# Side-chain swaps in an antibody against an archaeal core-binding domain

The target, from an archaeal core-binding (CB) domain-containing protein: MLDLHRYGAKYESGKRFVLNSSLSQHNKDLILKFDQHMQLIGVGKPRIMKYFDKITRLGIWLNKDFEQATKEDIEKVVISIHQRIDLAKATKIDYNIILKRFYKWLLGHEEEYPRQVKWLKTLG

The starting antibody Fv: VH: QVQLQQPGAELVKPGASVKLSCKASGYTRTKYFAHWVKQRPGRGLEWIGRILAVFGLVKYNEKFKSKATLTVDKPSSTAYMQLSSLTSEDSAVYYCARSPTDFPFGKLYWGQGTTLTVSS VL: QAVVTQESALTTSPGETVTLTCRSSTGAVKNNDYVNWVQEKPDHLFTGLIGGTDERFPGVPARFSGSLIGDKAALTITGAQTEDEAIYFCALGIGNDPVFGGGTKLTVL

Computed backbone of the complex, before any changes:
């Protein structure tokens, strides 16, 4: 028997991490809407779990409603992330990937990255 | 070219509610901020709030939080503002304006305003 | 909350250069404030002139230009014309939430 219930339990634990965080209810609701979107386009729950932690941290560091963040707000957070010596380079790139995917969904026109995140580099 | 269509005038009685509309034509984006602005003679422009159309996410100027309710009908590309418990202080011209979401507050495209008269 | 201040009135003459300014109570106006300039003519005729600090809307005459000068945003009309007599509002897009100045009445004599 595949241990599919362990992914369900880990997904629910990741969801509770978002809900119990210091984020505003507004930003929590947005992360949950993004979760629904990712599921609708076929993103598996294991990948969604990975995003919960990082999107929550980004929201805390931005300290404003996600849709109100400017390019300059995101630049400040990204600079702070990239200056950390305790984070691996791959982790820093993951934050950029998550920012681009989240903001394309939230603010992007069609399949275009919005100006707030279009400038972010990902090793593609 | 975006054009925002607002009714020219509304006449309502004190204590009533009114729902003002702002319909876009020539606008193909599904994601936009729709803003509402109040103008009274000699008092300049007051920002009431905005709504992010695709998600219905609203932010209000605190002054208007108990007065205004913003909504959007996405299929018709029409933004609405409901004003409740009307008084003479609500008599004003109300403008809608739109800004794109992928260029954060770079350009506001304006409607021509609705003159609201609250009269007993 | 930010307070945005504009000159209450300015007078110029046809052919002259006039500069309207827009100041913020929270500090120097910056590019990420995304300044908008709006012209109001009689009967509440609103026309967007400048967005994103210096980007003219389509159809706006080249005599209108936007900039940052010192701590302020500026709308400059180079070679003012009699039809430029209007009220000019600036808006600062502080976090995508505009804050409006009180408007400058420009008289062209």

The site combines helical target residues (H26, L30, E67, Q68, E72, D73 and K104 to L107) with loop residues (K64, A69, T70, G108, H109 and P114 to Q116). The heavy chain makes most of the starting contacts, while the light chain reaches target Q68 and E72. Antibody numbering is sequential along each chain.

No binding is measured here; all structures and outcomes are computed predictions. Each trial modifies the baseline, the best design so far, and is judged against it.

## Heavy-chain R29L/light-chain G95T

This pair is predicted to make the antibody bind much worse. In the baseline, heavy-chain R29 in CDR-H1 rests against target H109, and light-chain G95 in CDR-L3 grazes target K64. The variant has no reliable bound arrangement, so neither new side chain can be assessed or blamed.

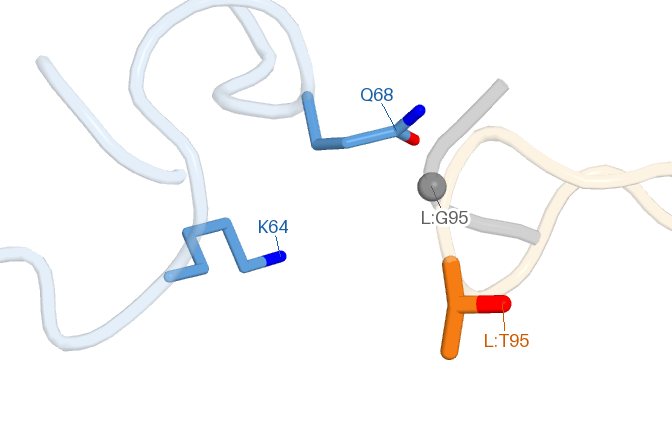
Light-chain G95T near target K64 and Q68, with the old side chain gray, the new one orange and target residues blue. Here and below, any dashes link polar atoms that lie close in one sampled model; the discussion ignores those that don't recur across predictions.

## Heavy-chain D102R/light-chain G95N

Binding is expected to fall far below the baseline. In CDR-H3, heavy-chain R102 keeps the aspartate's contacts with target P114 and the R115 backbone and adds a salt bridge to target E112. Light-chain N95 remains peripheral. However, heavy-chain K31 loses its packing against target L106 and L107, and heavy-chain L52 leaves target E67. These losses may outweigh the new charge pair.

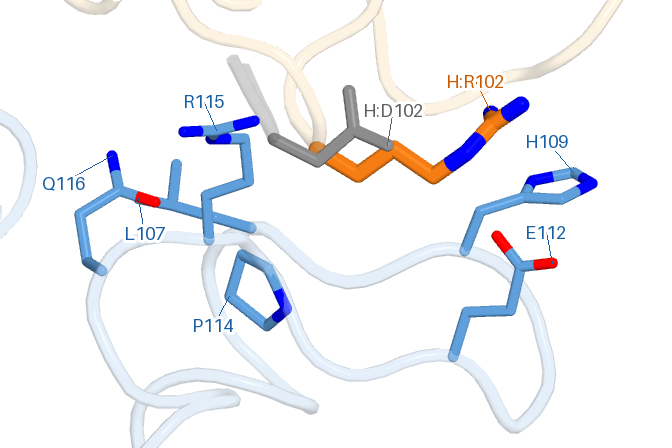
Heavy-chain D102R with target L107, H109, E112 and P114 to Q116.

## Heavy-chain R29V/L57S

The predicted verdict is a severely impaired binder. The swaps replace the arginine beside target H109 and the CDR-H2 leucine covering target H26 and L30. Serine offers little nonpolar surface for that patch, but the complex is too uncertain to show which swap matters.

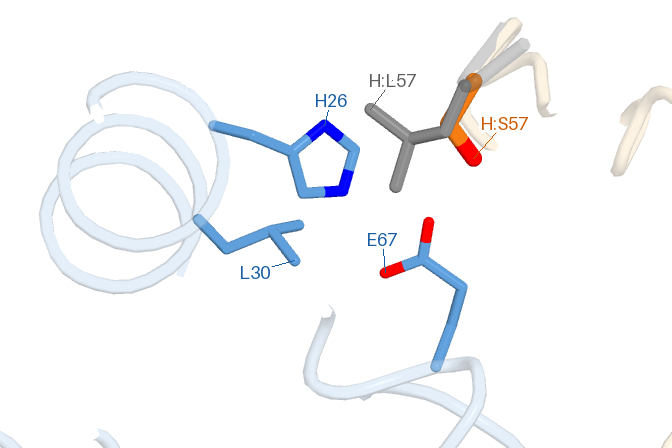
Heavy-chain L57S, laid onto the baseline pose, with target H26, L30 and E67.

## Light-chain D97E

Predicted binding by this variant surpasses the baseline. The CDR-L3 aspartate only brushes target Q68, and the longer glutamate makes no lasting contact, so the benefit seems indirect. Heavy-chain L52 gains target L107, while heavy-chain D102 trades target P114 for packing and a further backbone hydrogen bond at R115. Heavy-chain P104 loses target Q116. Light-chain D97E enters the baseline.

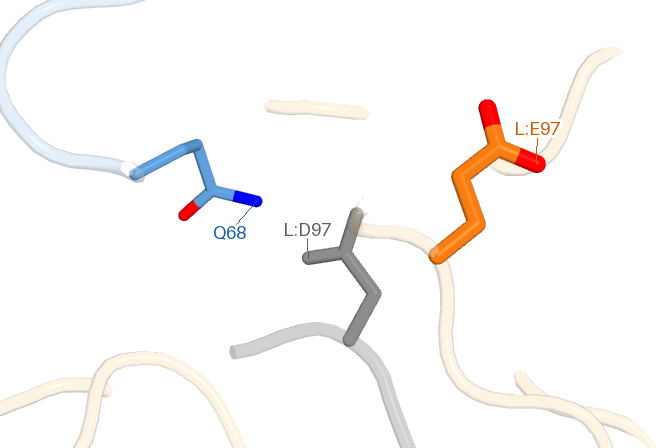
Light-chain D97E near target Q68.

## Heavy-chain P104V/light-chain Y34D

These swaps leave modelled binding about the same. Valine meets target Q68 as the CDR-H3 proline does. In CDR-L1, aspartate gives up the tyrosine's hydrogen bonds to target E72 and R115 and retains only a glancing contact with target T70. A new salt bridge from light-chain E55 to target R115 may compensate. The baseline stays.

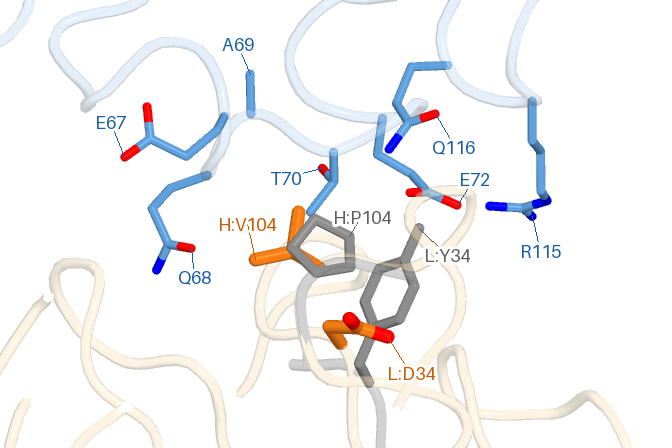
Heavy-chain P104V/light-chain Y34D with target E67 to T70, E72, R115 and Q116.

## Heavy-chain R29F

With this single swap, binding is expected to decrease sharply. An aromatic ring could in principle stack against target H109, yet the variant finds no dependable pose. Losing this arginine could therefore account for both earlier setbacks involving it. Its one contact does not explain so large an effect.

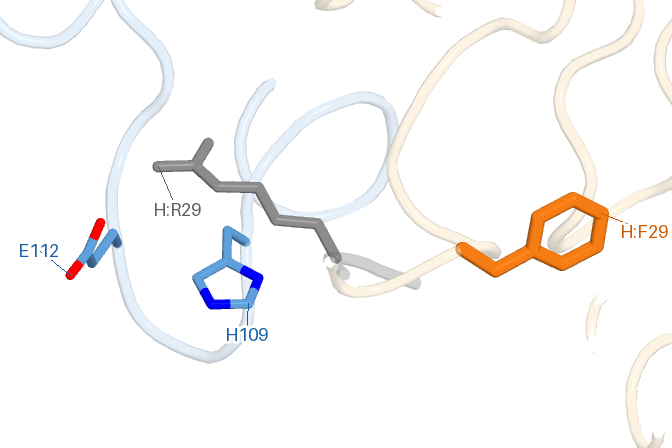
Heavy-chain R29F, laid onto the baseline pose, with target H109 and E112.

## Heavy-chain K59E

The prediction is a roughly equivalent binder. The CDR-H2 lysine scarcely reaches target D65, and glutamate places a like charge near it, perhaps tolerably because this edge is exposed to water. Light-chain hydrogen bonds to target D73 and R115 give way to contacts with T70 and E72, and heavy-chain R50 gains target Q68. The swap is not kept.

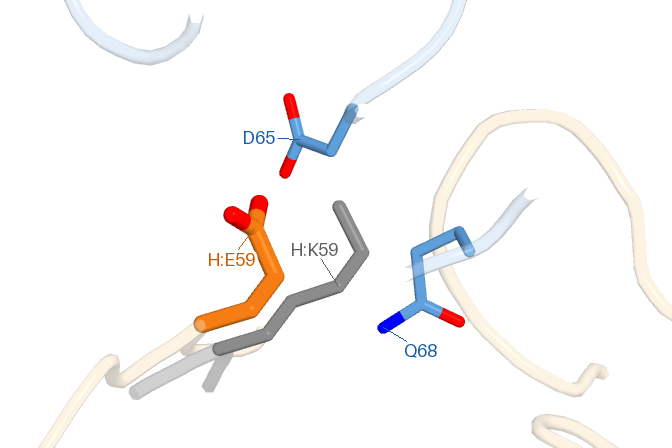
Heavy-chain K59E with target D65 and Q68.

## Light-chain N96H

Computed binding resembles that of the baseline. The CDR-L3 asparagine lies against target K64 and Q68 and hydrogen-bonds to the latter through its own backbone. Histidine keeps only the packing against target Q68, and light-chain hydrogen bonds to target D73 and R115 also disappear. These polar contacts seem to contribute little, and the baseline stands.

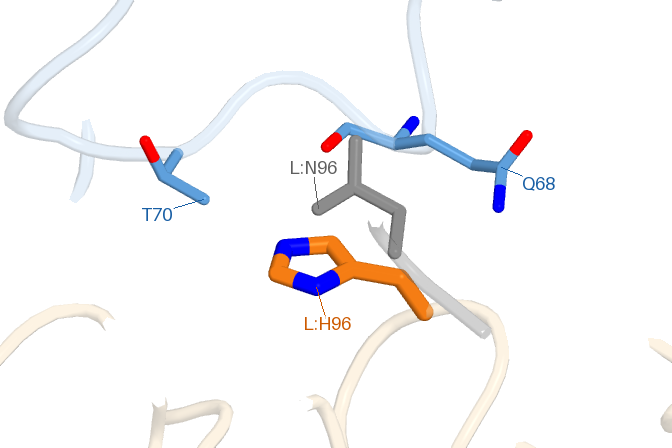
Light-chain N96H with target Q68 and T70, the old binder laid onto the new pose.

## Heavy-chain F103Y/P104L

This CDR-H3 pair makes the antibody a better predicted binder. Tyrosine lies against target R115 as phenylalanine does, while leucine extends the proline's contact with target Q68 to include T70. Heavy-chain K59 also gains target Q68.

The improvement comes even though heavy-chain F33 leaves target E67 and heavy-chain R50 loses its salt bridge there. Broader packing by leucine is a plausible cause, but the swaps are not separated. Both join the baseline.

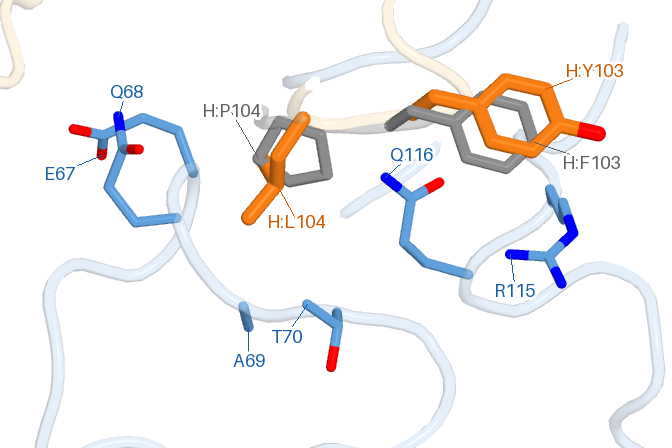
Heavy-chain F103Y/P104L with target E67 to T70, R115 and Q116.

## Light-chain N32S

Binding is expected to stay level. The CDR-L1 asparagine rests against target E72, whereas the shorter serine has no persistent partner. That contact appears dispensable, but removing it gains nothing, so asparagine remains.

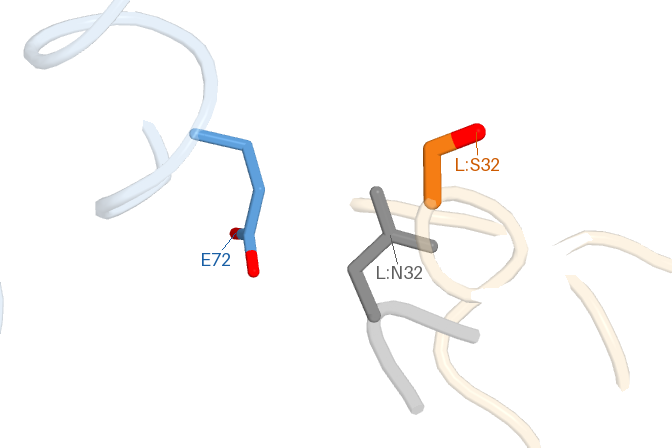
Light-chain N32S near target E72.

## Light-chain N96K

The modelled verdict is a comparable binder. In this baseline, the asparagine only skims target K64, Q68, T70 and D73. Lysine engages none of them consistently, not even the acidic D73. As with histidine, the position seems tolerant, and the baseline is unchanged.

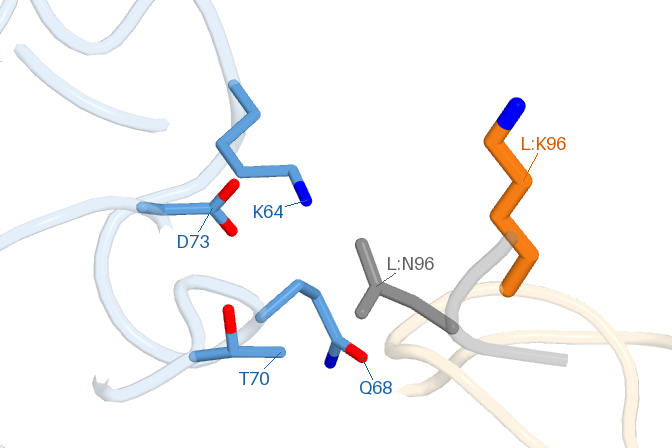
Light-chain N96K with target K64, Q68, T70 and D73.

## Heavy-chain L57M/Y103Q

Predicted binding trails the baseline. Methionine still covers target H26 and L30 but exchanges E67 for K33. Glutamine hardly reaches target R115, and heavy-chain L52 loses target L107. Salt bridges form from heavy-chain R50 and K59 to target E67 and D65, while both lose target Q68. A ring suits arginine's flat, charged group, so its removal may be the cost, though methionine could contribute.

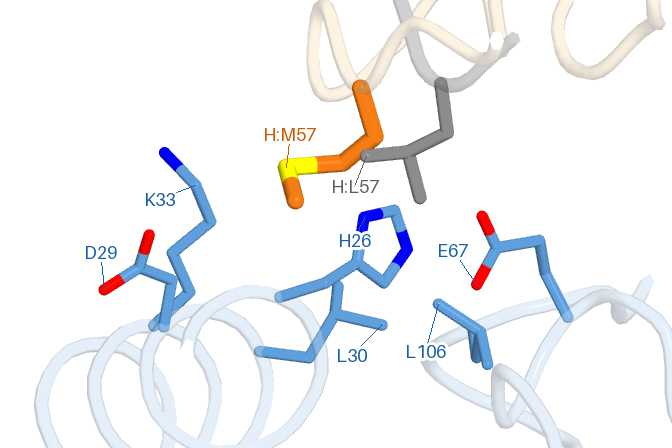
Heavy-chain L57M with target H26, D29, L30, K33, E67 and L106.

## Heavy-chain R29Q/F33L

These CDR-H1 swaps make predicted binding much worse. Glutamine fails to hold the arginine's contact with target H109, and leucine loses the phenylalanine's faint contacts with target E67, Q68 and L107. Heavy-chain K31 also slips off target L106 and L107. Given heavy-chain R29F, the missing arginine is the likelier cause, and a polar replacement appears insufficient.

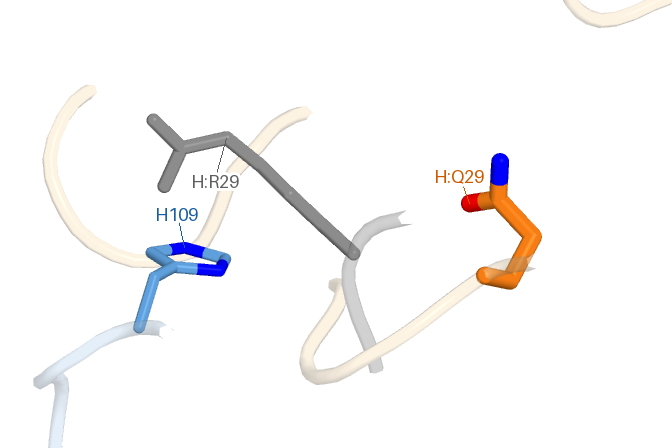
Heavy-chain R29Q near target H109.

## Heavy-chain K31S

Binding is expected to decrease. The CDR-H1 lysine hydrogen-bonds to the backbone of target W105 and G108 while lying along L106 and L107. Serine bonds to the backbone of target L107 and G108 and touches H109, but loses the leucine packing. Lysine probably fits because its long hydrocarbon stem covers the leucines while its positive tip meets carbonyls at the helix end.

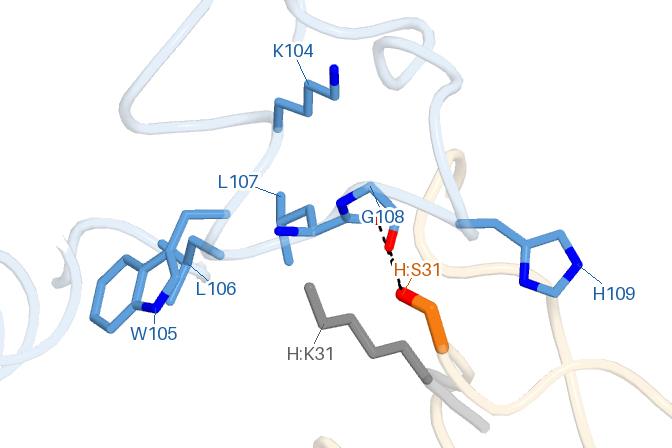
Heavy-chain K31S with target K104 to H109.

## Heavy-chain F55Y/D102E

The predicted result is a greatly impaired binder. In CDR-H2, tyrosine keeps the phenylalanine's packing against target W105 and L106 and adds hydrogen bonding to W105. Glutamate, however, loses the aspartate's hold on target R115. Heavy-chain K31 leaves target L106, and heavy-chain L52 leaves target E67 and L107. Both replacements of heavy-chain D102 accompany large setbacks, suggesting that its short side chain fits this loop, although neither is tested alone.

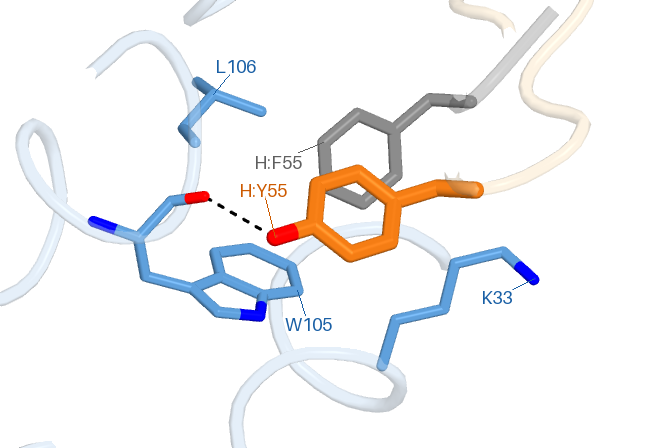
Heavy-chain F55Y with target K33, W105 and L106.

## Heavy-chain V58I/light-chain Y34G

Modelled binding exceeds the baseline. Neither valine nor isoleucine at the CDR-H2 position holds a target contact, and glycine removes the tyrosine's contacts with target E72 and R115. Meanwhile, light-chain N32 and D33 engage target T70, and heavy-chain F33 settles against target L107. Removing the ring may let neighboring residues approach, though an indirect effect of isoleucine is also possible. Both swaps are carried forward.

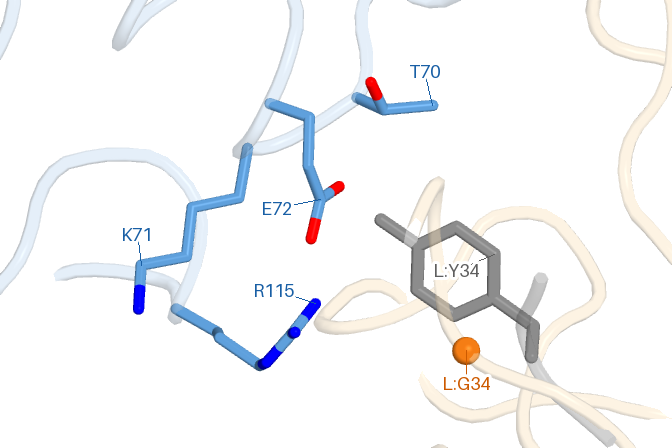
Light-chain Y34G with target T70, K71, E72 and R115.

## Heavy-chain F33L/L52Y

This pair is predicted to weaken binding. Heavy-chain L33 loses the phenylalanine's contact with target L107. Heavy-chain Y52 keeps target L107 and hydrogen-bonds to the L106 backbone, but gives up E67. Heavy-chain K31 again loses target L106, and heavy-chain R50 loses its hydrogen bond to target Q68. The added bond apparently cannot offset these losses, whichever swap causes them.

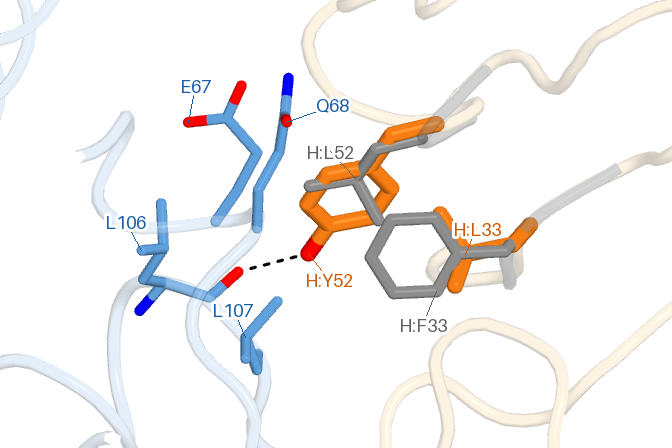
Heavy-chain F33L/L52Y with target E67, Q68, L106 and L107.

## The resulting design

The best design carries heavy-chain V58I/F103Y/P104L and light-chain Y34G/D97E. It is predicted to bind far better than the starting antibody, with a confidently modelled interface.

Its sequence: VH: QVQLQQPGAELVKPGASVKLSCKASGYTRTKYFAHWVKQRPGRGLEWIGRILAVFGLIKYNEKFKSKATLTVDKPSSTAYMQLSSLTSEDSAVYYCARSPTDYLFGKLYWGQGTTLTVSS VL: QAVVTQESALTTSPGETVTLTCRSSTGAVKNNDGVNWVQEKPDHLFTGLIGGTDERFPGVPARFSGSLIGDKAALTITGAQTEDEAIYFCALGIGNEPVFGGGTKLTVL

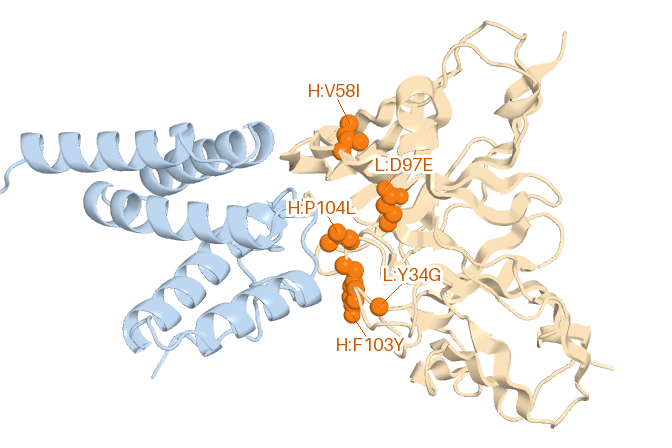
The final complex, with the target pale blue, the binder pale orange and side chains that differ from the start as orange spheres.

## What the target wants from a binder

The predictions favor close packing around target W105 to H109. Heavy-chain R29 belongs beside target H109, since every variant replacing it fares far worse, and heavy-chain K31 supplies the length and charge suited to the helix end. Nonpolar heavy-chain F33, L52 and F55 cover target W105 to L107, while heavy-chain L57 covers target H26 and L30.

In CDR-H3, the favored arrangement has heavy-chain T101 and D102 hydrogen-bonding along target L107, R115 and Q116, an aromatic residue at heavy-chain 103 against target R115, and leucine at heavy-chain 104 across target Q68 and T70. The evidence for heavy-chain 102 to 104 comes from paired swaps. The light chain is more forgiving: positions 32 and 96 tolerate change, 34 needs no side chain, and glutamate at 97 helps without a direct contact.

The predictions argue against replacing heavy-chain R29, shortening heavy-chain K31, or adding polar bonds at the expense of packing against target L106 and L107. The salt bridge from heavy-chain R50 to target E67 illustrates the last point: it disappears in an improved design and returns in several poorer ones.